Designing a minibinder against a DUF952 protein

The target is a DUF952 domain-containing protein from Actinomycetes.

Target sequence: MTEILHVAFRSQWFGSDGADAVAAAPYPVSGRGLTVADEGYVHCATRAQLAGVLERHYADVDPAELTVLVLDTALIEADGVEVRFEDTHGAGEDFPHVYAELRPSWVTRTEPVPAT

Starting binder: MKVEEYFSKFKFIGKYGASKNYYAPTPLPGTNVKLYHMLEINKKKIEFRMVVKYNGKRFAAKYIADAKLVSAKEAFEKFFKEAMKEALEWLKKQ

Here is the predicted structure of the unmutated complex.
Amino acid sequence: MTEILHVAFRSQWFGSDGADAVAAAPYPVSGRGLTVADEGYVHCATRAQLAGVLERHYADVDPAELTVLVLDTALIEADGVEVRFEDTHGAGEDFPHVYAELRPSWVTRTEPVPAT
Amino acid sequence: MKVEEYFSKFKFIGKYGASKNYYAPTPLPGTNVKLYHMLEINKKKIEFRMVVKYNGKRFAAKYIADAKLVSAKEAFEKFFKEAMKEALEWLKKQ
């Protein structure tokens, strides 16, 4: 599997001034309200898992405030960064985790979150 | 449906940071209203969120209690009643 997804707040990835701006650096975020420094990795999802993540963790957020980062695992691993599929949450399901802060060079595109 | 029955529907969805997270989807039969409840619990807080989706529009409410003072069940029962009142008022305006 070469693509994994990360749900980001647009203001954290693009910065406060730009809906279409180049990615803001640095991006220390692991997930909503979490940092890589504290978690040790970035929470990601497969395409099949995305809808469930949005429903369980972002249902209260206006989709216009969010973006989906599409990551290429080959690019991540080429930089010597580990991607693991693991169940660190104890929920009985494996999710992809990236063991470093996300870099813009790993993002092949961004996608809007559907309003519905 | 009674509040106690709602509380029993929460499913554990994982630990994120210090918090245990729970989720309960409760669609309202015979309507286009989608209703969900989320609980986030750690040593310091019980955070409850209610989301109502209707005709492409969304209402969300958030309540926080001190985990040292109340149980998750007690907090949920109070917050559910308050959140439902707000949600119904919001729905009337749609």

None of these binders has been made or tested, so every structure and outcome is a computed prediction.

Candidate 1. Y23→A removes a tyrosine on the binder's second strand that hydrogen bonds to target E55 and rests against E55 and R56. The predicted verdict is a large loss, so the starting binder remains the working design. The variant cannot be placed reliably on the target, probably because alanine replaces neither the ring's packing surface nor its hydroxyl.

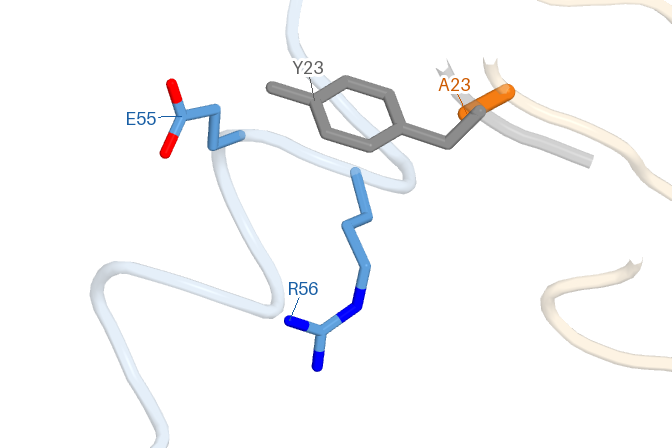
Y23→A beside target E55 and R56, with the old side chain in gray, the new one in orange and the target's residues in blue. Dashes in these pictures mark polar contacts in a single prediction; a bond that most other predictions lack is treated as absent in the text.

Candidate 2. F12→N puts a small amide on the first strand, where phenylalanine lies against target G90. With it installed, the binder is expected to prove far inferior. No dependable binding mode emerges. Glycine leaves its backbone open to a flat ring, and asparagine likely covers that surface poorly.

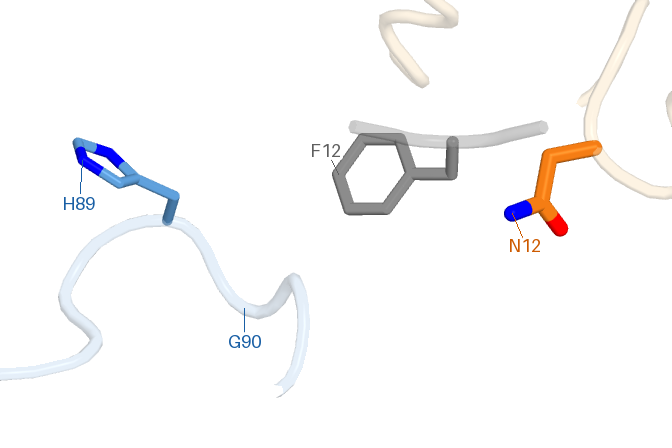
F12→N, laid onto the working design's pose, near target H89 and G90.

Candidate 3. F12→Q replaces the same ring over target G90 with a longer amide. Predicted affinity falls steeply relative to the working design. The binder's placement is again uncertain, which suggests that extra reach does not make up for the missing aromatic face.

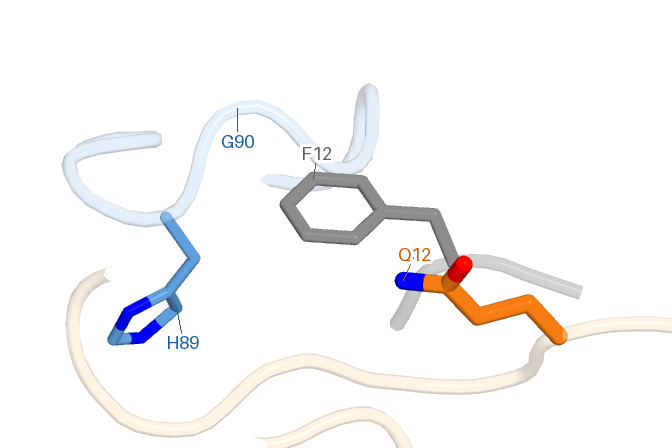
F12→Q, overlaid on the working design's pose, with target H89 and G90.

Candidate 4. Y16→E puts an acid on the first strand, in place of a tyrosine nestled among target H43, H57 and H89. The computed call is far worse. There is no trustworthy complex to inspect, but the three histidines seem to need a ring to pack against, which glutamate cannot offer.

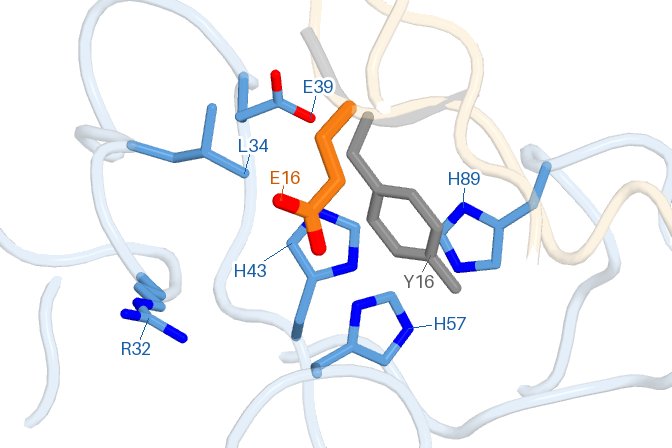
Y16→E, laid onto the working design's pose, among target residues including H43, H57 and H89.

Candidate 5. H37→L changes a third-strand residue that has no consistent contact with the target. The predicted verdict is a gain, and L37 enters the working design. Leucine makes no consistent contact either, so contacts at this position do not explain the result. It may help indirectly by stabilizing the binder's fold.

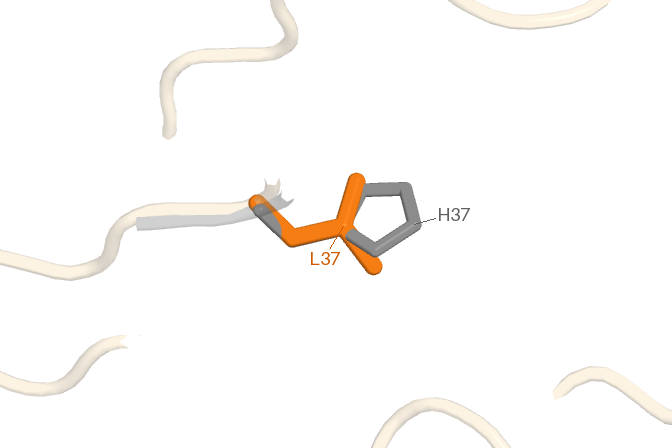
H37→L, with no target residue close enough to be drawn.

Candidate 6. F12→V puts a branched aliphatic side chain in place of the ring, which now covers target A91 as well as G90. The resulting binder is predicted to be far inferior, and it finds no convincing position on the target. Valine is hydrophobic and suits a strand, but is probably too short to span this patch.

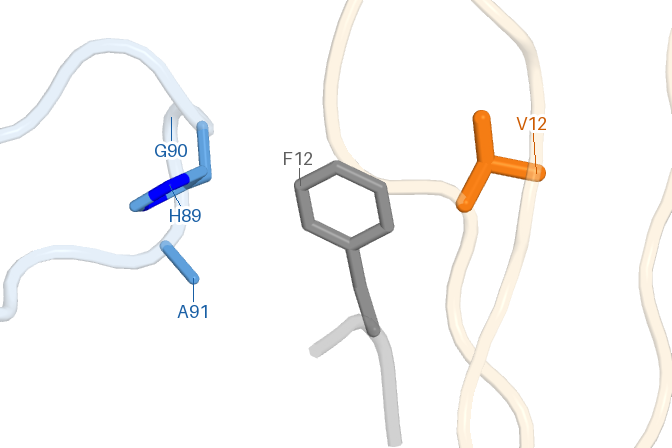
F12→V, overlaid on the working design's pose, near target H89, G90 and A91.

Candidate 7. F12→L exchanges the ring on target G90 and A91 for an aliphatic side chain longer than valine. Modelled affinity drops sharply, and the bound arrangement is uncertain. Leucine is about as hydrophobic as phenylalanine, so shape appears to matter here too.

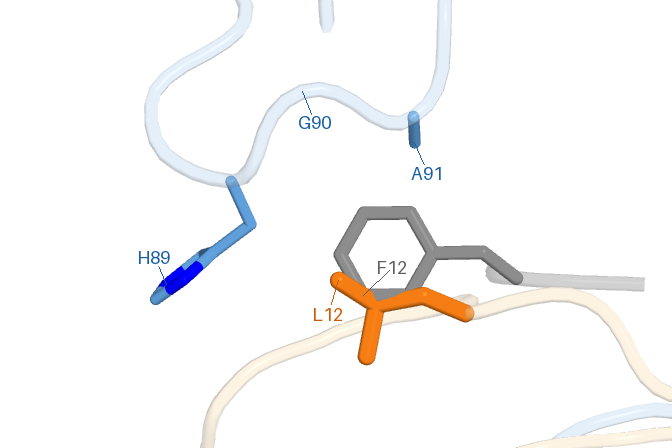
F12→L beside target H89, G90 and A91.

Candidate 8. P25→S replaces a second-strand proline that only grazes target E55. The computed call is better, and S25 is carried forward with L37. Serine has no lasting target contact, but elsewhere binder K53 now leans on target A59. Proline restricts the backbone and lacks an amide hydrogen, so removing it may let the sheet settle more favorably.

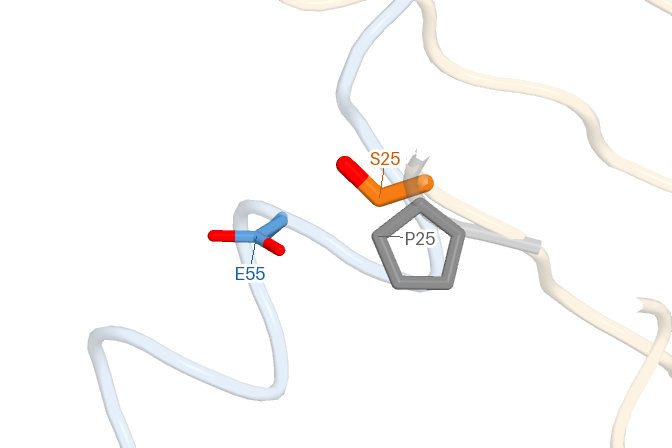
P25→S near target E55.

Candidate 9. F12→M substitutes a long, flexible side chain for the ring on target G90 and A91. The predicted verdict is a heavy loss. Methionine merely brushes target H89, and although binder Y16 picks up target L34, the hydrogen bond between the backbones of binder K15 and target H89 disappears. The ring may help hold this target loop in line with the first strand.

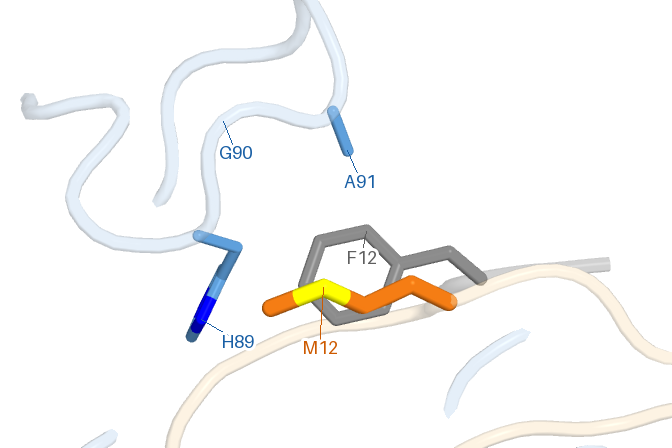
F12→M with target H89, G90 and A91.

Candidate 10. F12→P places proline in the first strand, at the contact with target G90 and A91. With this edit, the binder is expected to prove far inferior. No reliable complex results. Besides giving up the aromatic surface, proline probably distorts the strand that also carries binder K15 and Y16.

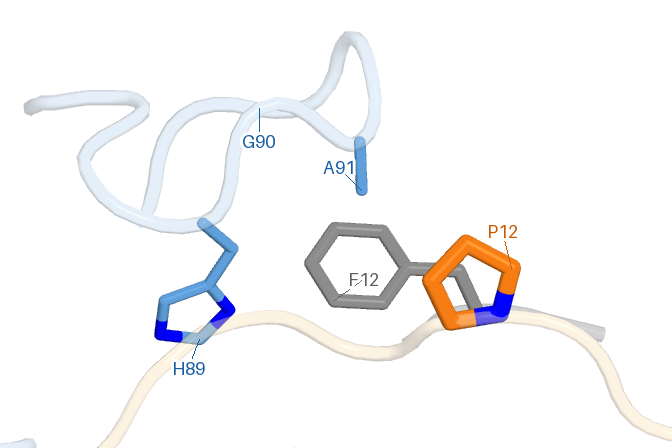
F12→P next to target H89, G90 and A91.

Candidate 11. Y16→E again replaces the tyrosine against target H43, H57 and H89, this time in a binder carrying L37 and S25. Predicted affinity falls far below that of the working design, and placement is once more unreliable. Gains elsewhere apparently cannot compensate for losing this ring.

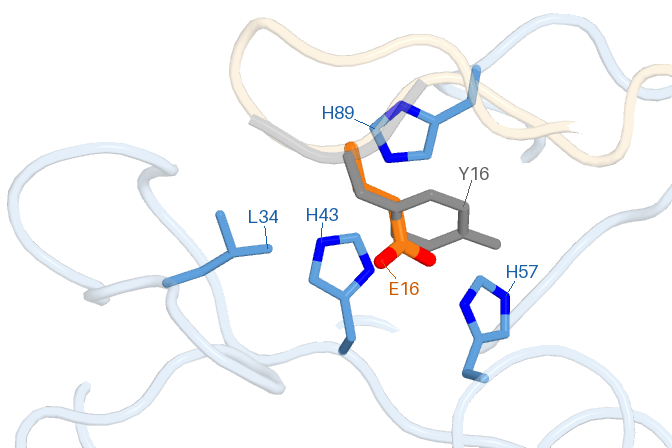
Y16→E among target L34, H43, H57 and H89.

Candidate 12. M38→E introduces a charge on the third strand, where methionine touches target H57. The computed call is much worse, with no well-defined binding mode. Glutamate would have to shed water to occupy this spot, and it may also be repelled by nearby target D60.

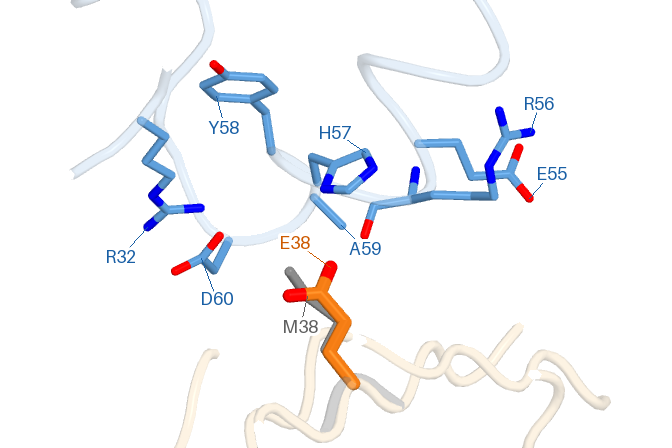
M38→E, laid onto the working design's pose, near target residues including H57, A59 and D60.

Candidate 13. Y16→W enlarges the ring that sits against target H43, H57 and H89. The predicted verdict is a large loss. Tryptophan keeps those histidines, reaches target G31, R32 and L34, and hydrogen bonds to the R32 backbone. However, binder F12 loses target A91, and binder M38 moves from target H57 to A59. The bulkier ring seems to displace its neighbors, so a longer list of contacts need not mean a better fit.

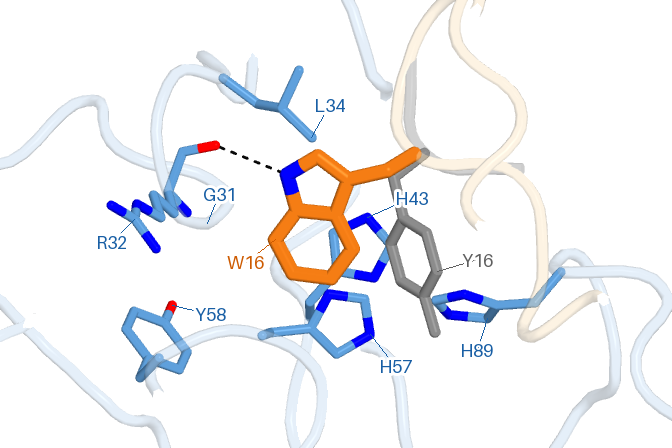
Y16→W among target residues including R32, L34, H43, H57 and H89.

Candidate 14. Y23→L swaps in leucine for the second-strand tyrosine that lies along target E55 and R56 and hydrogen bonds to E55. This binder is predicted to be far inferior, and its position on the target is unresolved. Taken with alanine, leucine suggests that the site needs the ring, the hydroxyl or both.

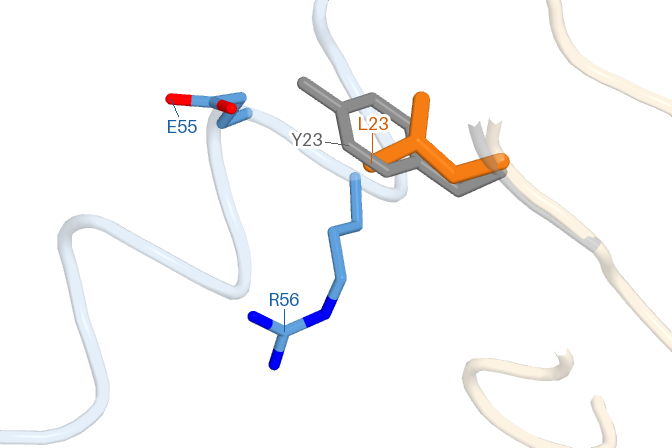
Y23→L, overlaid on the working design's pose, beside target E55 and R56.

Candidate 15. V51→M lengthens a fourth-strand side chain that meets target A59 and D60. Modelled affinity falls steeply. Methionine retains both partners and binder M38 gains target D60, but binder F12 loses target A91 and binder K53 loses target A59. The added length may wedge the sheet away from its preferred seating.

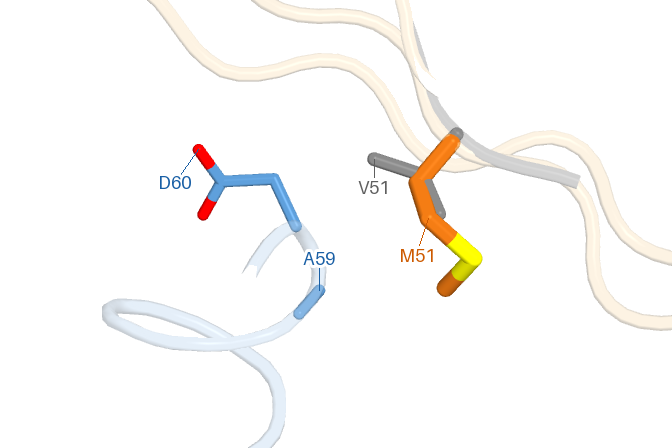
V51→M with target A59 and D60.

Candidate 16. K53→R keeps the positive charge at a fourth-strand position resting on target A59. The computed call is far worse. Arginine still touches A59 and hydrogen bonds to its backbone, while binder R58 gains target D60 and binder F12 loses target A91. That last change also accompanies Y16→W and V51→M and may signal a shifted fit, though the contacts do not clearly account for so large a drop.

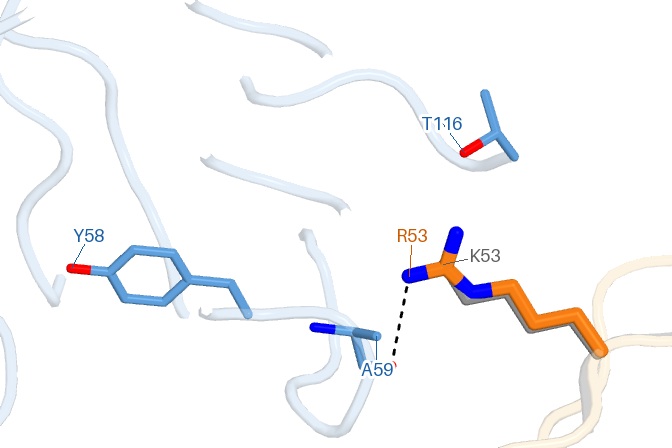
K53→R near target Y58, A59 and T116.

Candidate 17. A60→V enlarges a fifth-strand alanine that touches target D60 in the starting binder but has no persistent contact in the working design. The predicted verdict is a gain, and V60 is kept alongside L37 and S25. Valine presses against target D60, as binder M38 now does, and binder R58 lies against target V61 and hydrogen bonds to its backbone. Valine favors strands and probably fills a small gap here.

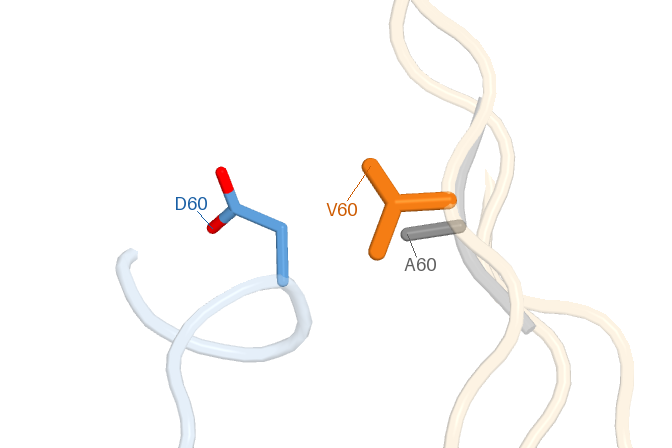
Binder A60→V beside target D60.

Candidate 18. G14→V adds a side chain to the first strand, where glycine makes only glancing contact with target H89 and A91. With valine installed, the binder is expected to prove far inferior. No credible bound structure emerges. The strand likely passes too close to the target to leave room for a branched side chain.

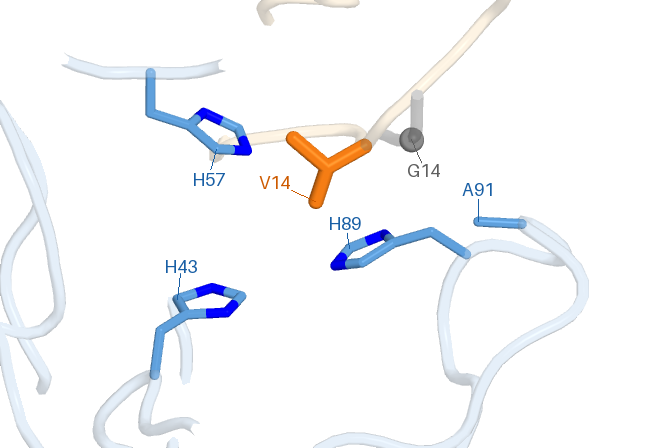
G14→V among target H43, H57, H89 and A91.

Candidate 19. F12→L replaces the ring on target G90 and A91 again, now with binder S25 and V60 also present. Predicted affinity falls sharply. This time the complex can be inspected, and leucine holds no regular contact with the target. Binder Y16 gains target L34 and a hydrogen bond to target H57. Binder K15 still bonds to target H89, but no longer backbone to backbone, while binder K53 leaves target A59 and binder R58 loses its bond to target V61. Removing the ring appears to unsettle even distant parts of the interface.

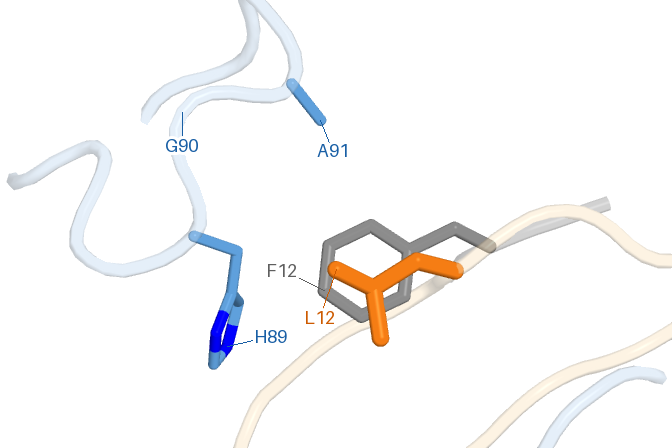
F12→L with target H89, G90 and A91.

The best design overall is candidate 17, which combines H37→L, P25→S and A60→V and is predicted to bind far better than the starting binder.

Final binder: MKVEEYFSKFKFIGKYGASKNYYASTPLPGTNVKLYLMLEINKKKIEFRMVVKYNGKRFVAKYIADAKLVSAKEAFEKFFKEAMKEALEWLKKQ

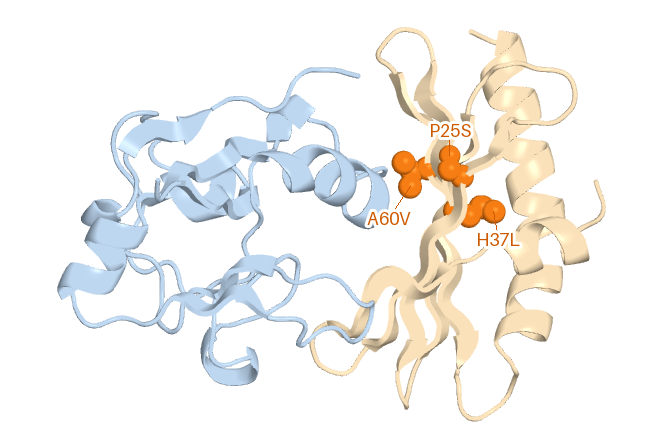
The whole final complex, with the target in pale blue, the binder in pale orange and the side chains that differ from the start as orange spheres.

The predictions favor a binder whose first strand fits closely against the target loop from H89 to A91. On that strand they call for phenylalanine at 12 over target G90 and A91, glycine rather than valine at 14, a backbone hydrogen bond from K15 to the target H89 backbone, and tyrosine at 16 among the target's histidines. Binder position 23 favors another tyrosine against target E55 and R56, and position 38 favors methionine over an acid beside target H57.

Around target A59 and D60, the predictions favor compact valines at binder positions 51 and 60 and lysine at 53. Binder R49 adds a salt bridge to target D60 and binder R58 bonds to the target backbone, though neither is varied here. Away from direct contact, leucine at 37 and serine at 25 are preferred, perhaps because they support the sheet. The changes to avoid, by these predictions, are replacing the aromatic residues at 12, 16 or 23, placing an acid against the histidines, and adding bulk where the fit is already close, even when the larger residue brings a new hydrogen bond.